Researcher: The target is cytochrome c from an Acidobacteriota bacterium: MRLHYKRLLAASLSIIAFSLTACDSSSSASRHPLTIEEQHGREVFQASCAICHNAYKEEPLQGPPLVGMFRKQALPSGMPATDPHVRETIMTGRRNMPPFNAVLDEKQLNDLMAFLHTL

The starting antibody Fv is: VH: EVQLQQSGAELVRPGSSVKISCKGSGYNFTLGSMNWVKQRPGQGLEWIGQIFPYWGITNYNGKFKGKATLTADKSSSTAYMQLSSLTSEDSAVYFCASFFLTYDTDEPFWGQGTSVTVSS VL: DIVLTQSPASLTVSLGQRATISCRASESLYYQGFSALHWYQQKPGQPPKLLIYRASRLQSGIPARFSGSGSRTDFTLTINPVEADDVATYYCQQDLYAPLTFGGGTKLEIK

Here is the predicted structure of the unmutated complex.
Amino acid sequence: MRLHYKRLLAASLSIIAFSLTACDSSSSASRHPLTIEEQHGREVFQASCAICHNAYKEEPLQGPPLVGMFRKQALPSGMPATDPHVRETIMTGRRNMPPFNAVLDEKQLNDLMAFLHTL
Amino acid sequence: EVQLQQSGAELVRPGSSVKISCKGSGYNFTLGSMNWVKQRPGQGLEWIGQIFPYWGITNYNGKFKGKATLTADKSSSTAYMQLSSLTSEDSAVYFCASFFLTYDTDEPFWGQGTSVTVSS
Amino acid sequence: DIVLTQSPASLTVSLGQRATISCRASESLYYQGFSALHWYQQKPGQPPKLLIYRASRLQSGIPARFSGSGSRTDFTLTINPVEADDVATYYCQQDLYAPLTFGGGTKLEIK
């Protein structure tokens, strides 16, 4: 899986810089409205994760796409697609994915997990 | 062309600190990771830690917590490692290495190494 | 921490013969359809040079006599045929989990 570092750099300085142009379909992925928790999780995702992960497209960026991640038996790593494993991955990092344990507080992580379950 | 250019050799006294640099060019420094590796004479490779400049996240080998401090300046595409409270055990060559992933390759790039000699 | 155990620690072979170096990880290195295990060659006074990435993929510019195999925890670097330029120390390295770790190294010599 190949990652495109250069596209991601251009967006790092702007919250609203859609020059990353991972098609921003995160707001329309479900036929049900997002809960407040899930909306906050989407905001966390956009701020910290979207530069490397497509939520709604199968195209990889620096990281794998996350489309339907919890509907699969396994994560791209081969580990079970369960909340403990996903939380551990986010907290401790893998390869070029940084550990987020010092950046995300518990509420942000919980809300992010809620959003990831909508994918 | 990707290049990692490290600062020059250091001769320092025990108990002092040293700060060495690694300037990256030809790739996306901000979205990469910059790693630091220690190699004592005639010995193997030992990972010190990494910094992810976009987030400013650092991740250290526990053996080097309190010894090494990693920083980065995104505007100059330069990573730094400071080693504190130097002893003879810190005499080594120190490499920076960047994991730079492109769609076609997954190739890390290595600096030339910086020799640090701790001598009284 | 993931421990990478290389064997043998040193290896002496004749020119034209096959050299085989193994690396065993204390945990699976499987990630996104590949194993995050890499092989480096290092000559004195030089930084490590990537030979094989993701267990089995030959790095651009590396002769085809270098190959990698294995998956998850058990990995092998094969040099066949061995040439004089291959005198070096070889390291396996994983970048899946921090702390990133290297094997202890295998010194290859020619008889």

All structures and binding outcomes here are computed, not measured.

Numbering each chain sequentially, with H: for heavy, L: for light and no prefix for the target, what happens with H:Leu101→Lys, H:Thr105→Lys and L:Tyr30→Phe? Only L:Tyr30 reaches the target, grazing Ser77 and Gly78.

Modeller: Predicted binding is much weaker, and the complex has no reliable pose. Two added positive charges in CDR-H3 may be unwelcome near Arg95, but the substitutions cannot be separated.

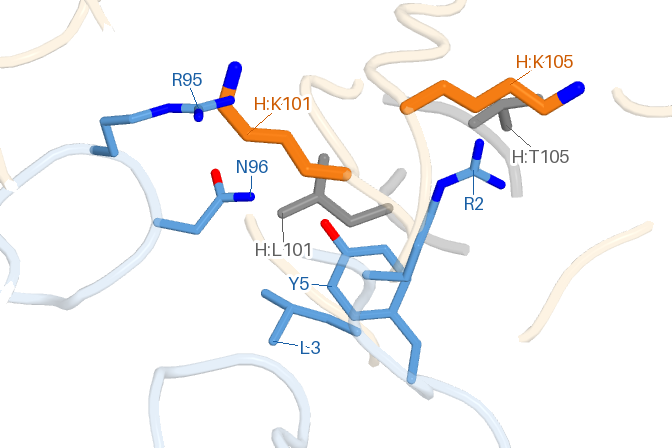
H:Leu101→Lys and H:Thr105→Lys overlaid on the earlier pose with Arg95 and Asn96, old side chains in gray, new in orange and target residues in blue. Each close-up shows one of several predicted models, with close polar atoms joined by dashes; the text goes by what most predictions agree on, which may be fewer bonds.

Researcher: And H:Phe52→Ile, H:Leu101→Ala and L:Leu96→Arg? H:Phe52 lies against Asn96 through Pro99, H:Leu101 has no stable contact, and L:Leu96 meets Arg95 through packing and a backbone hydrogen bond.

Modeller: This variant is far inferior by the score and cannot be placed with confidence. Losing a ring against the prolines could hurt, as could setting an arginine beside Arg95.

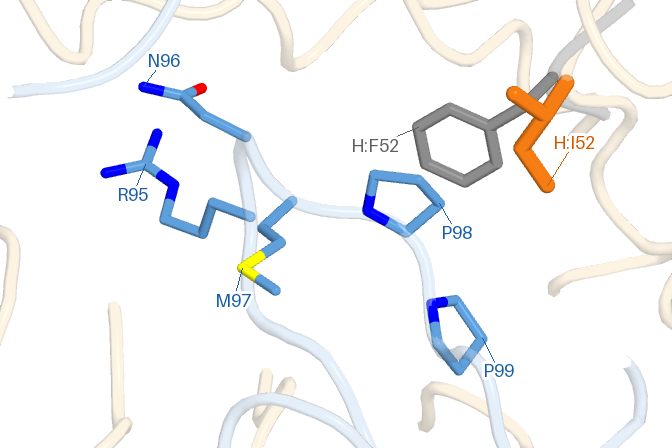
H:Phe52→Ile with target residues Arg95 through Pro99.

Researcher: What about H:Ser33→Thr alone? The serine makes no lasting target contact.

Modeller: It gives weaker predicted binding and an uncertain pose. The contacts don't explain why, though the extra methyl might crowd neighbouring loops.

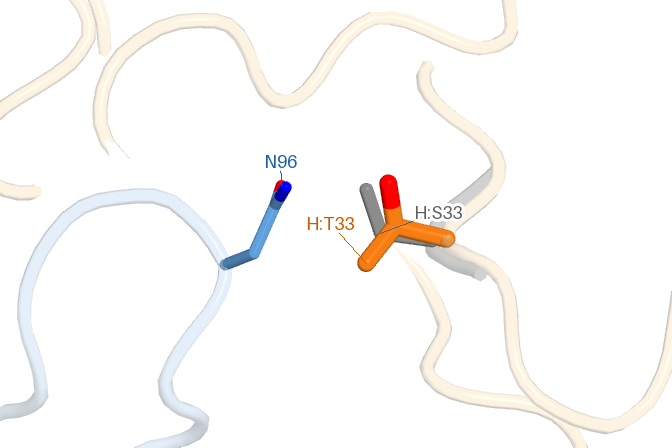
H:Ser33→Thr overlaid on the earlier pose with Asn96.

Researcher: Next come H:Leu31→Phe, H:Tyr54→Ser, H:Leu101→Phe and L:Gly33→Arg. The first two positions rest on Ile51, while the others lack steady contacts.

Modeller: By the score this is greatly inferior, with no dependable pose. Reshaping both nonpolar contacts to Ile51 is one plausible cause among four substitutions.

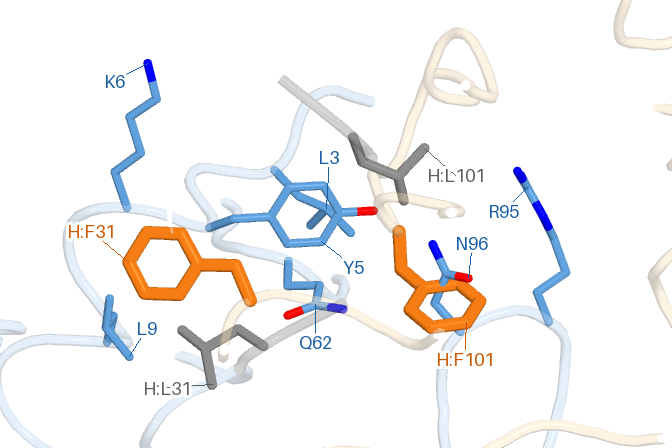
H:Leu101→Phe and H:Leu31→Phe overlaid on the earlier pose, with target residues including Gln62, Arg95 and Asn96.

Researcher: How do H:Asn28→Met, H:Asn59→Met and H:Thr102→Val fare? Only H:Asn59 holds a contact, with Pro99.

Modeller: Predicted binding becomes much weaker, and the pose is unresolved. Each swaps a polar side chain for a nonpolar one, but which matters is unclear. The starting design remains the baseline.

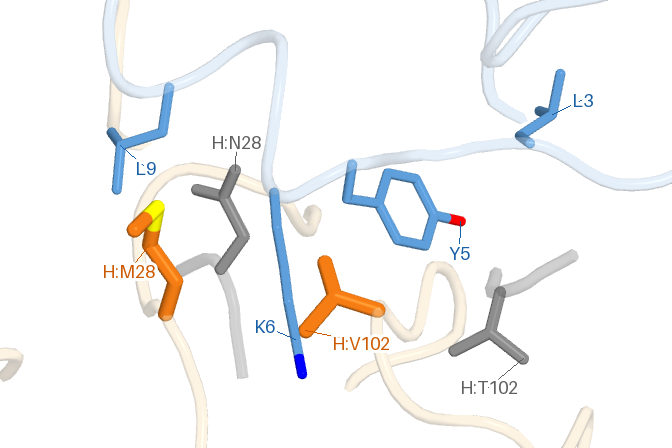
H:Thr102→Val and H:Asn28→Met overlaid on the earlier pose with Leu3, Tyr5, Lys6 and Leu9.

Researcher: What does H:Phe99→Lys do? This CDR-H3 phenylalanine has no regular target partner.

Modeller: The variant is superior by the score and becomes the baseline. H:Lys99 hydrogen-bonds to Asn96, which seems to outweigh both its nearness to the positive Arg95 and the loss of a backbone bond between L:Gln32 and Pro76.

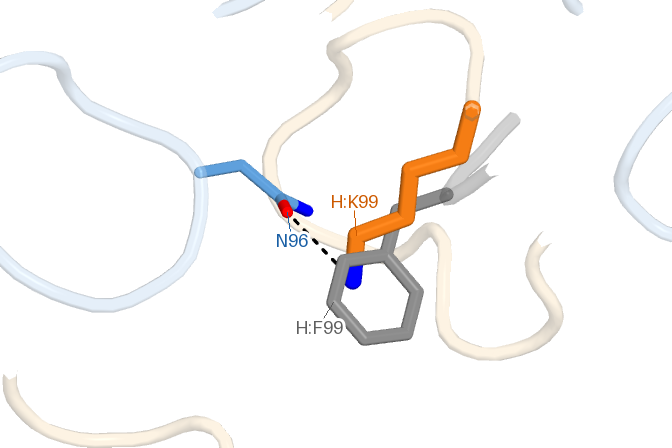
H:Phe99→Lys with Asn96.

Researcher: From there, what of H:Tyr54→Arg, H:Lys99→Met and H:Leu101→Lys? H:Tyr54 contacts Ile51, H:Lys99 bonds to Asn96, and H:Leu101 now leans on Asn96 too.

Modeller: Much weaker binding is predicted, without a trustworthy pose. Methionine cannot donate the lysine's hydrogen bond, and two packing residues become charged, so several things may contribute.

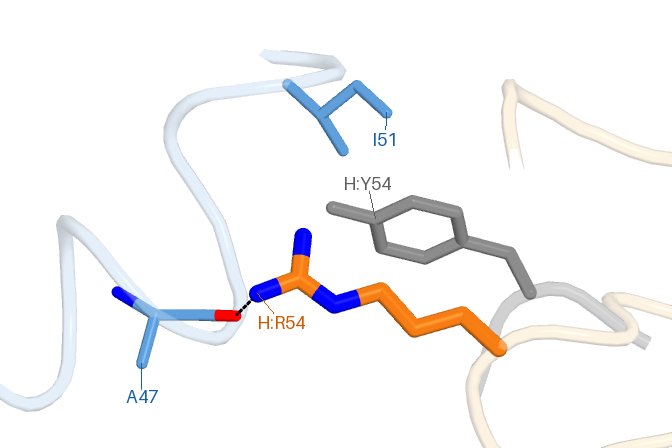
H:Tyr54→Arg with Ala47 and Ile51.

Researcher: And H:Phe100→Pro, where the ring only brushes Gln62?

Modeller: That is inferior by the score. The proline keeps no steady contact, although L:Tyr31 gains packing on Arg94. Proline's constrained backbone may suit CDR-H3 poorly.

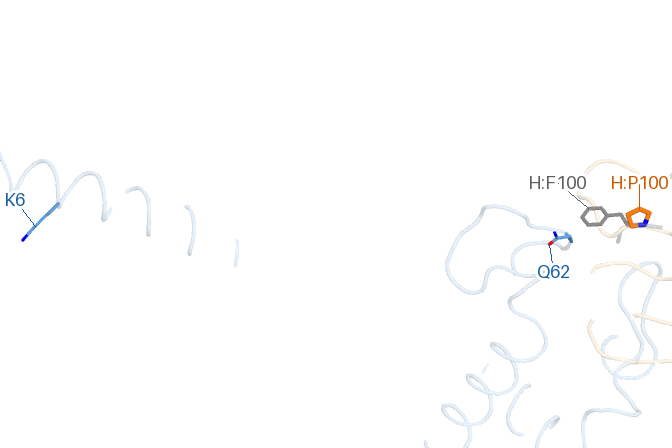
H:Phe100→Pro with Lys6 and Gln62.

Researcher: Consider H:Gly32→Ser, H:Leu101→Ile, H:Thr102→Asn and L:Leu100→Phe. H:Leu101 packs against Asn96, H:Thr102 bonds to it through the backbone, and the other two have no stable contact.

Modeller: Predicted binding is stronger, so all four enter the baseline. H:Ile101 and H:Asn102 pack against Gln62, and the asparagine hydrogen-bonds to it while keeping the backbone bond to Asn96. L:Phe100 grazes Arg95, and H:Ser32 still has no partner. Packing also grows between H:Trp55 and Ile51, H:Lys99 and Asn96, and H:Tyr103 and Pro64. Engaging the Gln62 loop probably helps, though no one substitution can take the credit.

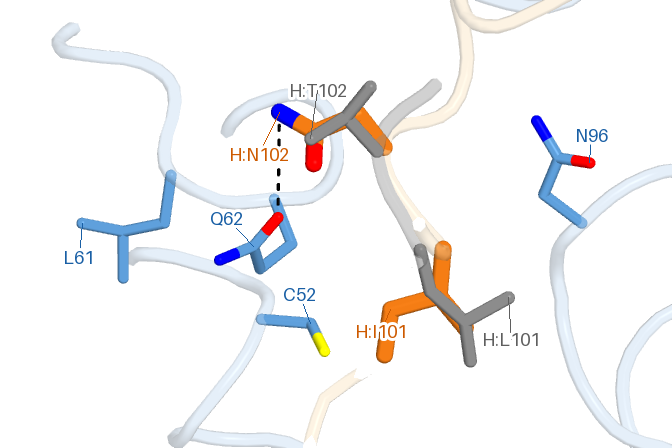
H:Leu101→Ile and H:Thr102→Asn with Cys52, Leu61, Gln62 and Asn96.

Researcher: What about H:Asp104→Arg, L:Tyr30→Leu and L:Arg57→Asn? The aspartate skims Arg95 and Asn96, and neither light-chain residue now holds a contact.

Modeller: The result is superior by the score, and all three are carried forward. H:Arg104 only skims Arg95, and the light-chain pair still have no steady partners. The benefit may be indirect, since neighbouring H:Tyr103 gains packing on Pro60 and Gln62.

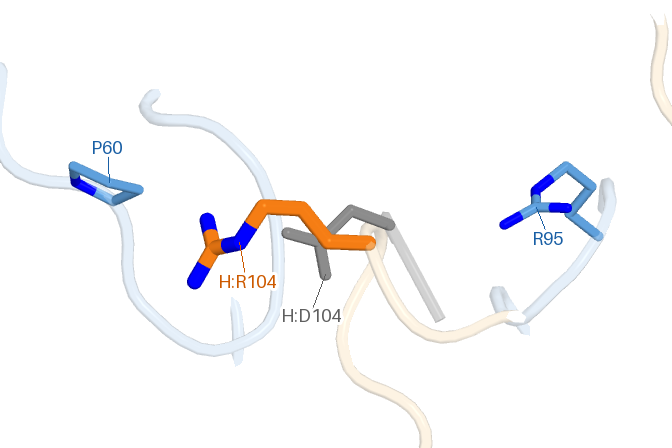
H:Asp104→Arg with Pro60 and Arg95.

Researcher: And H:Ile101→Arg? In this baseline the isoleucine lightly touches Cys52, Gln62 and Asn96.

Modeller: Predicted binding is far weaker, and no convincing pose emerges. A long, charged side chain probably fits badly between these target loops. That would agree with both variants containing lysine here, though they carried other substitutions.

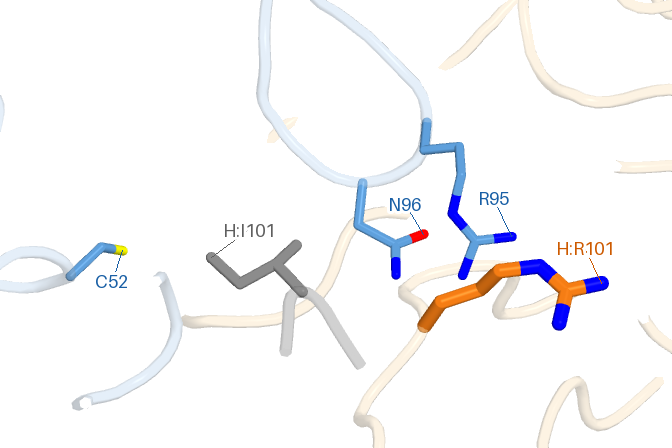
H:Ile101→Arg overlaid on the earlier pose with Cys52, Arg95 and Asn96.

Researcher: What happens with H:Asp106→Tyr? The aspartate forms a salt bridge with Arg95.

Modeller: By the score it is far inferior. The tyrosine finds no lasting contact, and H:Lys99 loses its hydrogen bond and packing with Asn96. The carboxylate likely both anchors Arg95 and makes a nearby lysine tolerable.

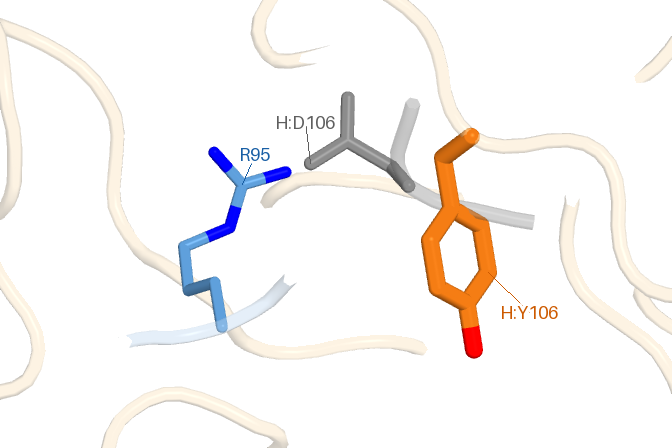
H:Asp106→Tyr with Arg95.

Researcher: Take H:Asn102→Thr, L:Asp95→Glu, L:Tyr97→Gly and L:Phe100→Val. H:Asn102 has its backbone bond to Asn96, L:Asp95 salt-bridges to Arg95, L:Tyr97 lies against Arg94, and L:Phe100 grazes Arg95.

Modeller: This yields much weaker predicted binding. The threonine keeps the backbone bond, but the glutamate hardly reaches Arg95, and the glycine and valine lose contact. Hydrogen bonds from H:Lys99 to Asn96 and H:Thr105 to Arg95 also vanish. The grip on this loop appears to loosen, and the glutamate suggests that charge needs the proper geometry.

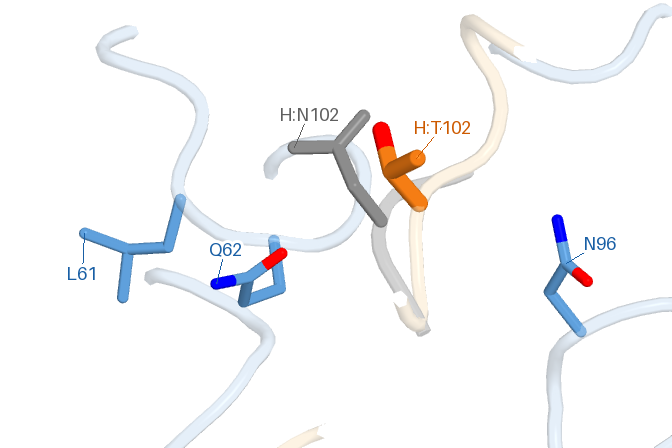
H:Asn102→Thr with Leu61, Gln62 and Asn96.

Researcher: How about H:Tyr54→Phe, H:Asn59→Glu, H:Thr105→Ser and L:Tyr97→Phe? H:Tyr54 rests on Ile51, H:Asn59 on Pro99 and L:Tyr97 on Arg94, while H:Thr105 makes backbone hydrogen bonds to Arg95 and Asn96.

Modeller: The variant is inferior by the score, by a wide margin. Both phenylalanines and the glutamate retain their packing, but H:Ser105 merely brushes Asn96. H:Lys99 stops packing on Asn96, and L:Gln32 loses a hydrogen bond to Pro76's backbone. Threonine's branch may help shape CDR-H3, although it is not isolated here.

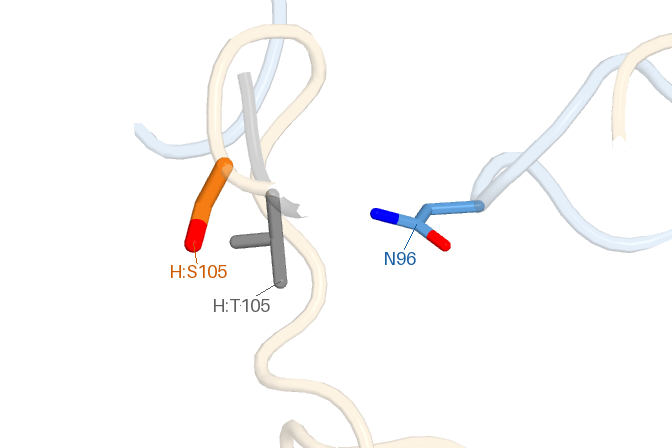
H:Thr105→Ser with Asn96.

Researcher: And H:Phe52→Trp, H:Arg104→Met and L:Tyr97→Gln? These positions pack against Pro98 and Pro99, skim Arg95, and lie against Arg94, respectively.

Modeller: Predicted binding is weaker. The tryptophan meets Asn96 and Pro98 but leaves Pro99, the methionine has no steady contact, and the glutamine scarcely touches Arg94. H:Phe100 gains packing on Arg95 and Asn96, yet H:Trp55 loses Cys52 and H:Lys99 its bond to Asn96. The larger ring may shift the fit.

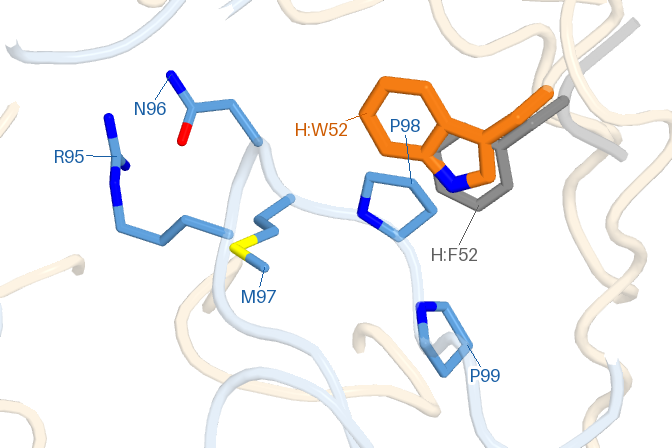
H:Phe52→Trp with target residues Arg95 through Pro99.

Researcher: Which design comes out best?

Modeller: The baseline carrying H:Gly32→Ser, H:Phe99→Lys, H:Leu101→Ile, H:Thr102→Asn, H:Asp104→Arg, L:Tyr30→Leu, L:Arg57→Asn and L:Leu100→Phe. Its predicted binding is much stronger than the start's, and its modelled interface is confident: VH: EVQLQQSGAELVRPGSSVKISCKGSGYNFTLSSMNWVKQRPGQGLEWIGQIFPYWGITNYNGKFKGKATLTADKSSSTAYMQLSSLTSEDSAVYFCASKFINYRTDEPFWGQGTSVTVSS VL: DIVLTQSPASLTVSLGQRATISCRASESLLYQGFSALHWYQQKPGQPPKLLIYRASNLQSGIPARFSGSGSRTDFTLTINPVEADDVATYYCQQDLYAPFTFGGGTKLEIK

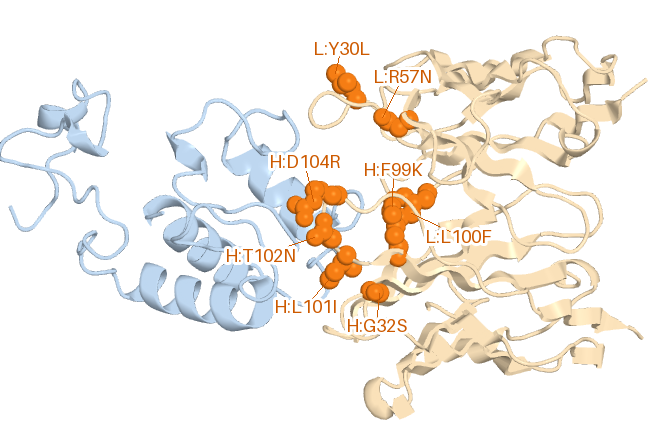
The final complex, with target in pale blue, binder in pale orange and side chains that differ from the start as orange spheres.

Researcher: What does this target want from a binder?

Modeller: The predictions favor a polar network around Arg95 and Asn96: aspartates at H:106 and L:95, a hydrogen-bonding lysine at H:99, and backbone bonds from H:Asn102, H:Thr105 and L:Leu96. Around it they favor nonpolar and aromatic packing. H:Leu31, H:Tyr54 and H:Trp55 cover Ile51; H:Phe52, H:Trp55 and H:Ile57 share Pro98 through Phe100; H:Tyr103 spans Pro60 through Pro64; and L:Tyr97 meets Arg94.

Single substitutions argue against arginine at H:101, proline at H:100, threonine at H:33 and giving up the H:106 salt bridge. Less directly, the predictions favor leucine or isoleucine at H:101 and discourage resizing H:Phe52, lengthening L:Asp95 or trimming H:Thr105.